Minibinder design against a HicB-like antitoxin

The target is a HicB-like antitoxin domain-containing protein from Hyphomicrobiales.

Target sequence: MNYAIALIHEENGSFGISFPDFPGCISTASTIDEVIAKGGQALALHVEGMMEDGKTLPHLRGVRELRADPEMADWFEDATVAAIGVDLPKRVVRINISIDQGLLERIDRTAKALGQSRSAFLADAAKLHIADN

Starting binder: MSRLEELHELISERLNLSPFERRVLKRALKMLEKNPEFREALEKGEYTIKIERMSGFFGSGFIFSFIPR

Computed backbone of the complex, before any changes:
């Protein structure tokens, strides 16, 4: 889990959240709890889009590093500082496996019915099993 | 009217943003303008925008994501 520094601003009971290291990513909400949750969602979507476009993820700066940036001065004015968790996509690796032919046919049929590739189906199944144990 | 101002107005009207939401969006767009990559992407129309008006248990808001191509 990585953490991005976020800046939260309030006005007239409404909240905005922004991410200095992801300047095109913002969200708003009516409560502090909701703006943090929506900010995390916005950041996840933003990171997903960057990865889909082959962009390099930025260096995640800490509060001291960000405060030292003169272009950030306006952003820090009257801001509440938060650290927002973000899951970075992992590097995909190619593997070879041996599997029963009948089971593979069932996997492929089920994945197709769900609109998934074989790899996506297998990865999802593994994640569920890992989380249960 | 600059490209930035045009984008701000378009998004603000499409999502019916409140005065506060308009200021949050404007601040974000001004930060993008300071970055040459983002400024060039904006001028050339070479970007991806994801915008979503969100209504939920705790009220309404929006998400905005701008990624240069």

All structures and binding outcomes here are computed predictions, not measurements.

1. As for L25G+A28I, the binder ends up with weaker predicted binding than the template (the best design so far), which stays unchanged. In the template's second helix, A28 rests against target I26 and L25 grazes it. The mutant cannot be placed reliably, so its contacts are unknown. Glycine may loosen the helix, or isoleucine may crowd the interface.

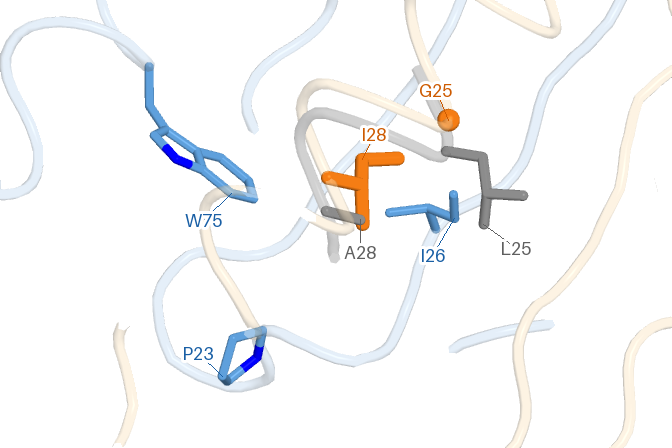
L25G+A28I overlaid on the template's pose near target P23, I26 and W75, with old side chains gray, new ones orange and target residues blue. Each close-up shows one of several predicted models, with close polar atoms joined by dashes; the text counts only contacts that most of the models share.

2. E33A makes no appreciable difference to predicted complex formation. Neither glutamate nor alanine at this second-helix position keeps steady contact with the target, which probably explains the tolerance. The template keeps E33.

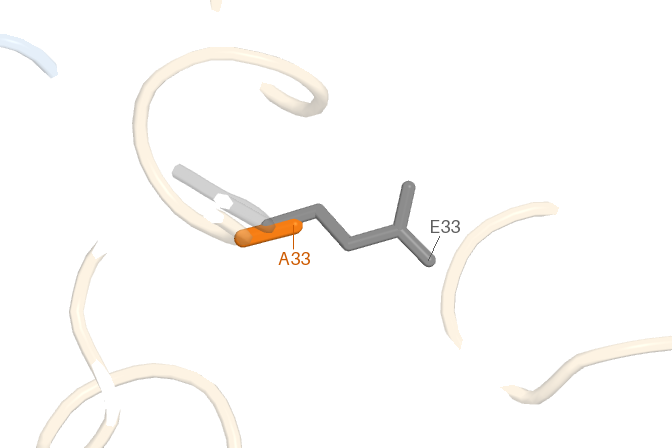
E33A, with no target residue near enough to draw.

3. K50R is predicted to leave the binder about as potent as the template. Lysine, on the binder's first strand, only brushes target L45, G49 and E52. Arginine lies against L45 and forms a salt bridge with E52, but these closer contacts bring no evident benefit, and the swap is not kept.

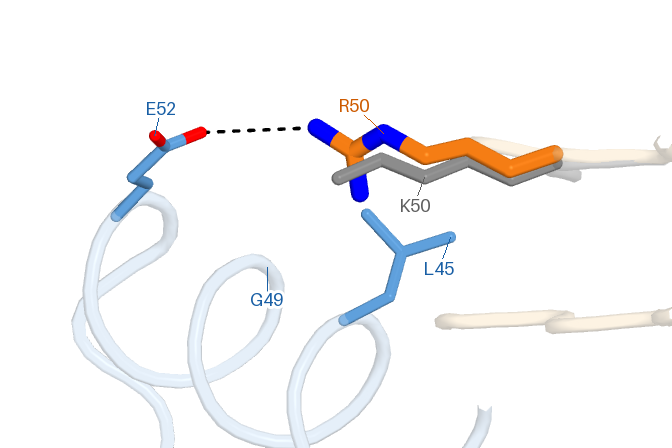
K50R beside target L45, G49 and E52.

4. The L25Y+L32R mutant, as modelled, seems a weaker binder and is set aside. In the template, second-helix L32 sits against target P23 and G24, while L25 skims target I26. No dependable pose emerges for the mutant. A charge may suit that nonpolar patch poorly, though tyrosine's bulk could also be responsible.

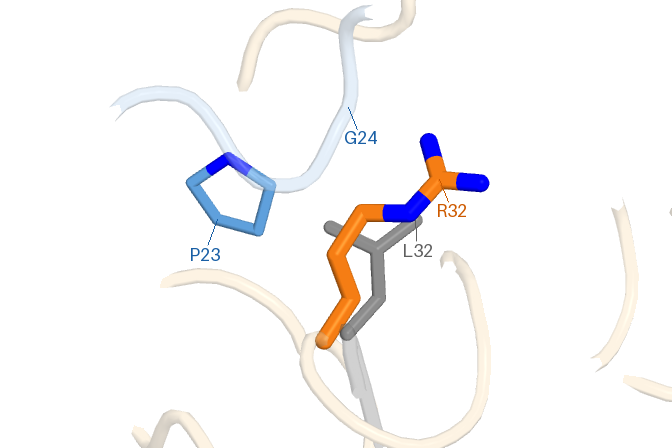
L32R beside target P23 and G24.

5. Following E21Q+M31R+M54G, the binder is expected to bind more tightly, and it becomes the template. On its second helix, Q21 retains glutamate's packing and hydrogen bond with target T28. M31 touches target P23, M72 and W75, whereas R31 keeps only W75, whose aromatic ring may suit a cation. The loop swap M54G reduces contact with target K38 to a graze. Elsewhere, binder S60 gains a hydrogen bond to target S30, and binder R27 leaves W75. No swap can be credited individually.

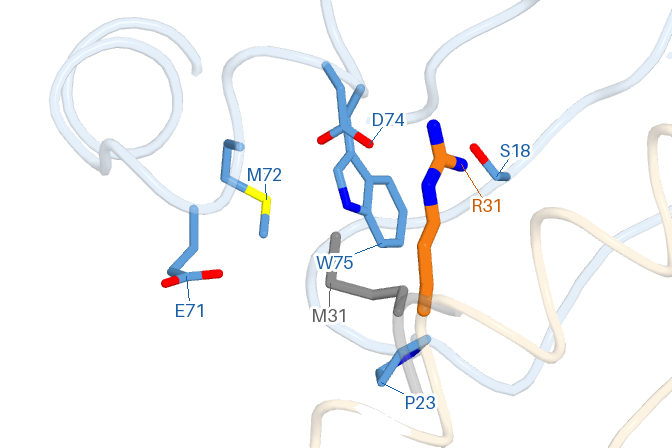
M31R among target S18, P23, E71, M72, D74 and W75.

6. For R31E+F62Y, predicted affinity is severely compromised, and the template stands. Binder R31 leans on target W75, while F62, on the second strand, covers target I26 and T28 and hydrogen-bonds through its backbone to target S27 and T28. The mutant's placement is too uncertain to interpret. Either the charge reversal or the added hydroxyl could be costly.

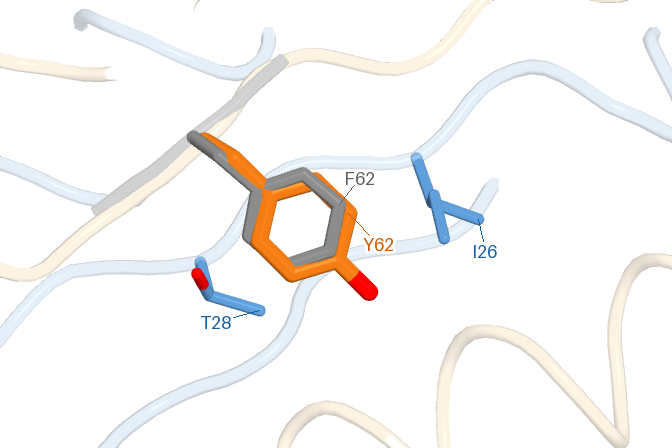
F62Y beside target I26 and T28.

7. As for Q21D, the binder ends up binding better in the prediction, and the swap joins the template. Aspartate, like glutamine, nestles against target T28 and hydrogen-bonds to it, so the contacts do not explain the gain. Being shorter than glutamine or the original glutamate, it may sacrifice less flexibility in making that bond.

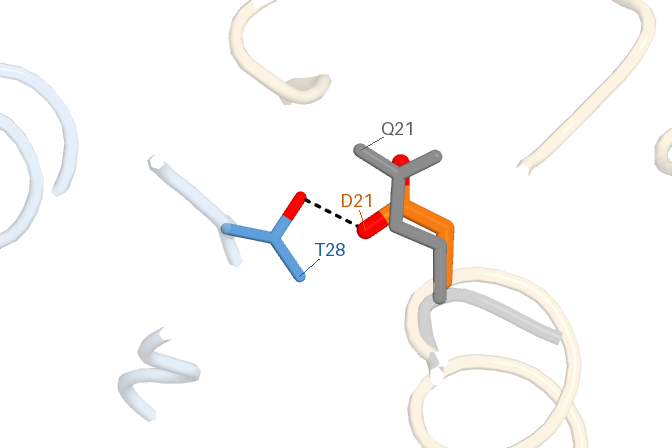
Q21D beside target T28.

8. L32E+S60G brings a large predicted loss in complex formation and is dropped. Where leucine meets target P23 and G24, glutamate lies against target P23, I26 and W75 and hydrogen-bonds to the G24 backbone. Binder loop residue S60 grazes target T28, A29, S30 and K38, and glycine grazes only K38. Binder F20 also shifts, exchanging target E11, F15 and T28 for N12. Burying a charge or loosening the loop may disturb the fit.

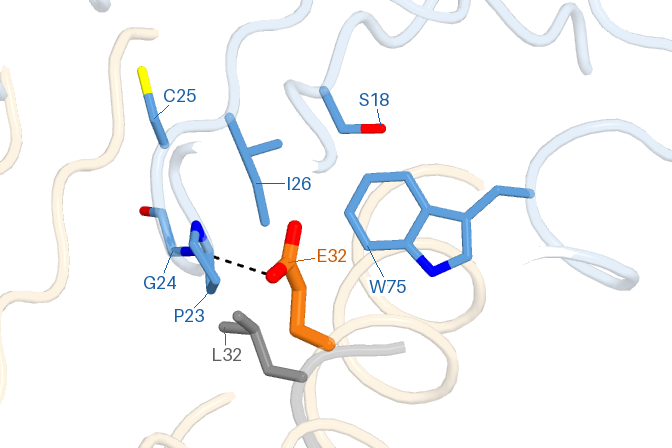
L32E with target S18, P23, G24, C25, I26 and W75, the old binder overlaid on the new pose.

9. K50R, on the updated template, is predicted to leave binding potency roughly equal. Here lysine already rests on target L45 and forms the salt bridge with target E52. Arginine reproduces that arrangement, suggesting that either cation serves, and the template keeps lysine.

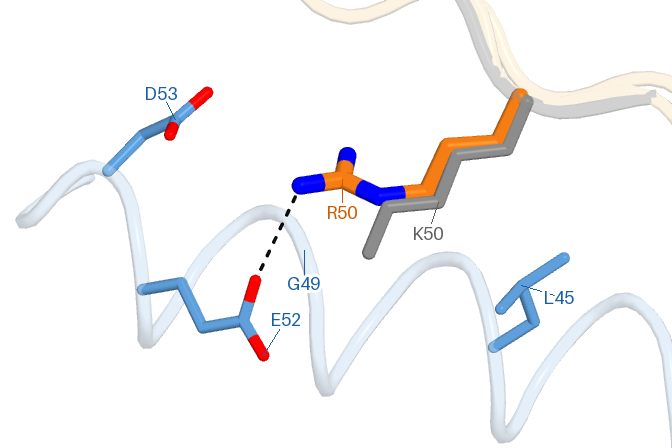
K50R near target L45, G49, E52 and D53.

10. The L32I mutant, modelled with the target, seems about the same as a binder and is not adopted. Isoleucine keeps leucine's contact with target G24 but gives up P23. Nonpolar character may matter more here than exact shape.

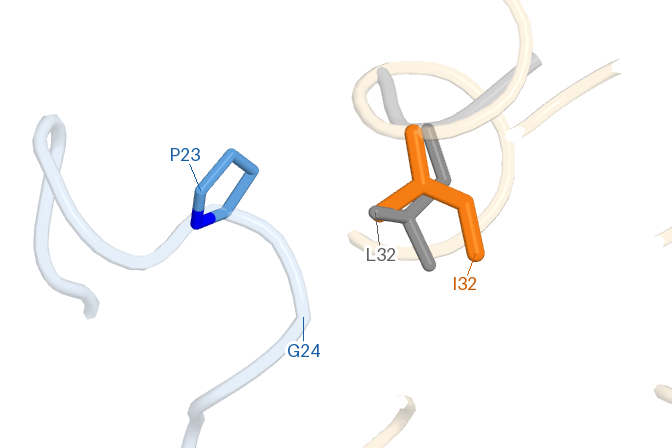
L32I beside target P23 and G24.

11. Following N35I+K50R, the binder is predicted to hold the target more tightly, and both swaps enter the template. Binder loop residue N35 has no steady partner, whereas isoleucine reaches target P23. R50 preserves lysine's contacts with target L45 and E52, while binder T48 loses its hydrogen bond to target D53. Since K50R alone is neutral on the same template, nonpolar contact between I35 and the proline ring is the likelier cause, although the swaps could cooperate.

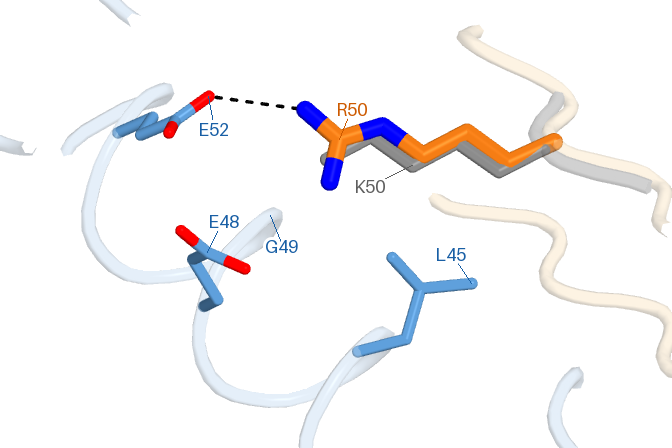
K50R near target L45, E48, G49 and E52.

12. For F57L+F62Y, computed affinity is sharply reduced, and neither swap is kept. Binder loop position 57 has no lasting target contact with either side chain. Y62 retains backbone bonding to target T28 but loses phenylalanine's packing against I26 and T28 and its bond to S27. Binder F20 and F58 also lose target G16 and E34, respectively. The hydroxyl may prevent the ring from seating.

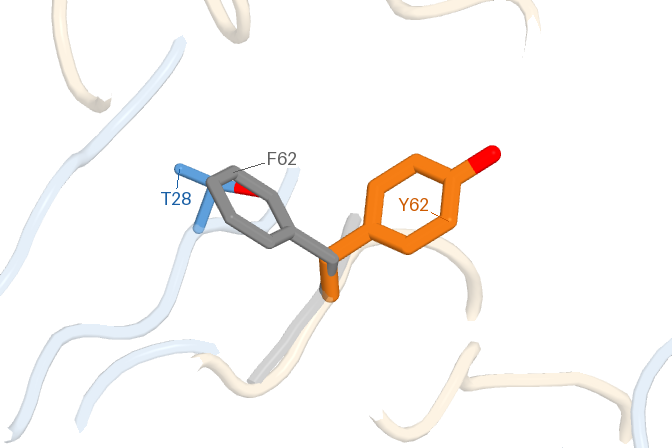
F62Y beside target T28, the old binder overlaid on the new pose.

13. As for S55E, predicted binding ends up about where it was, and the template keeps serine. Neither residue in this binder loop engages the target steadily, so the added charge appears to gain nothing from nearby target K38.

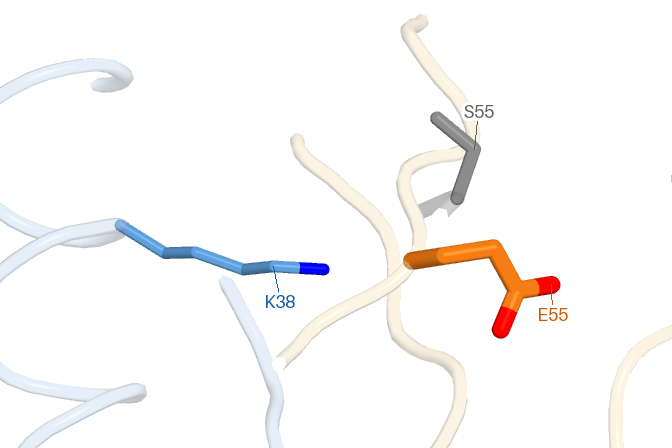
S55E near target K38.

14. A28V+F62Y causes a large loss in modelled complex formation and is discarded. Valine maintains alanine's contact with target I26. Tyrosine again loses the packing against target I26 and T28 and the bond to S27, and binder F20 again leaves target G16. The recurrence points to F62Y, although it is never tested alone.

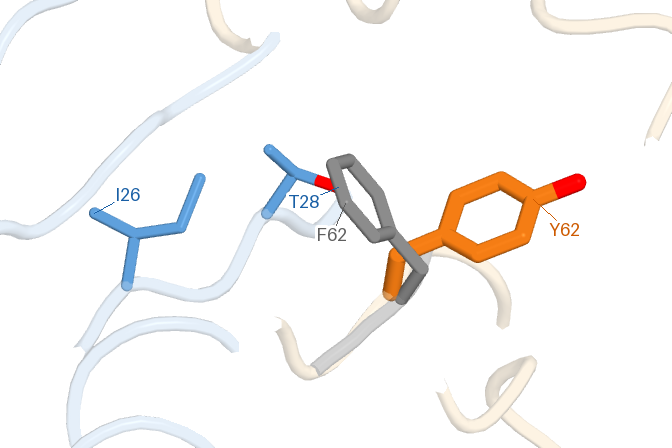
F62Y near target I26 and T28.

15. E37A is expected to leave the binder about equally potent, and the template is unchanged. Alanine removes the salt bridge from the binder's third helix to target K55. Binder I67 gains contact with K55, while binder F58 loses target E34. The bridge seems dispensable, or its loss is offset.

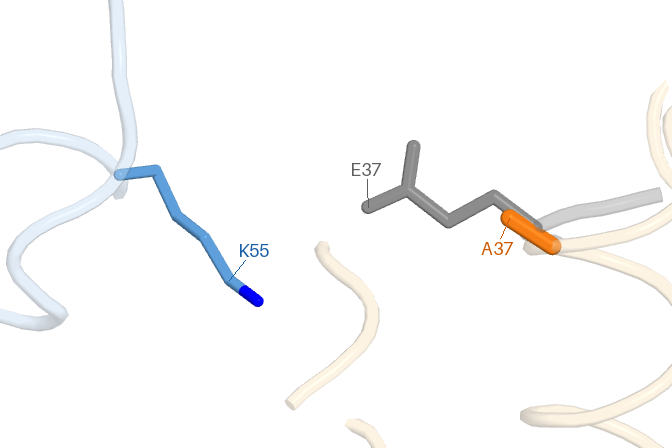
E37A beside target K55.

16. The S65Q mutant, as modelled, seems a weaker binder and is not retained. Serine, on the binder's second strand, touches and hydrogen-bonds to target H46. Glutamine lies against target L45 and H46 but bonds to the backbone of target A42 instead, and binder F62 loses its backbone bond to target S27. The longer side chain may strain the strand pairing.

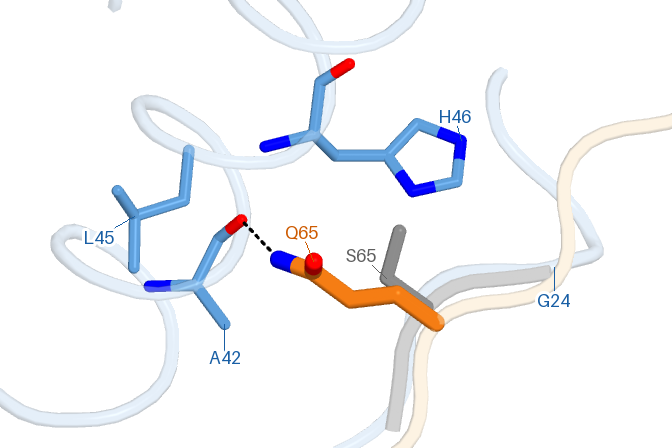
S65Q among target G24, A42, L45 and H46.

The best design is mutant 11, which differs from the start by E21D+M31R+N35I+K50R+M54G and is predicted to bind far better.

Final binder: MSRLEELHELISERLNLSPFDRRVLKRALKRLEKIPEFREALEKGEYTIRIERGSGFFGSGFIFSFIPR

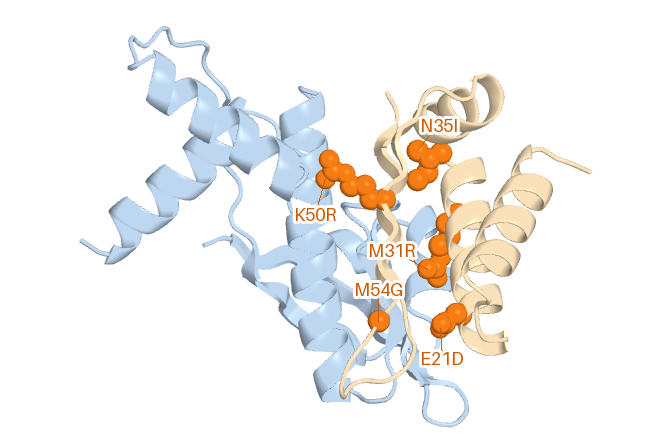
The final complex, with the target pale blue, the binder pale orange and side chains that differ from the start as orange spheres.

The predictions favor a binder strand whose F62, F64 and F66 pair with the backbone of target T28, I26 and G24. Along it, they favor phenylalanine at 62 and a small hydrogen-bonding residue at 65 facing target H46. Binder I63 and I67 add nonpolar contacts, while on the second helix F20 lies across target S14 to G16 and R23 pairs with target E11, though none of these is varied.

Elsewhere on the binder, the predictions favor aspartate at 21 against target T28, and aliphatic residues at 32 and 35 over target P23 and G24. Arginine fits at 31 beside target W75, and either lysine or arginine at 50 can pair with target E52. Binder positions 33, 37 and 55 tolerate the swaps tried. The predictions argue against glutamine at 65 and, repeatedly, against mutants carrying tyrosine at 62. Charge at 32, glutamate at 31 and extra bulk at 28 also look unfavorable, but that evidence comes only from combined swaps.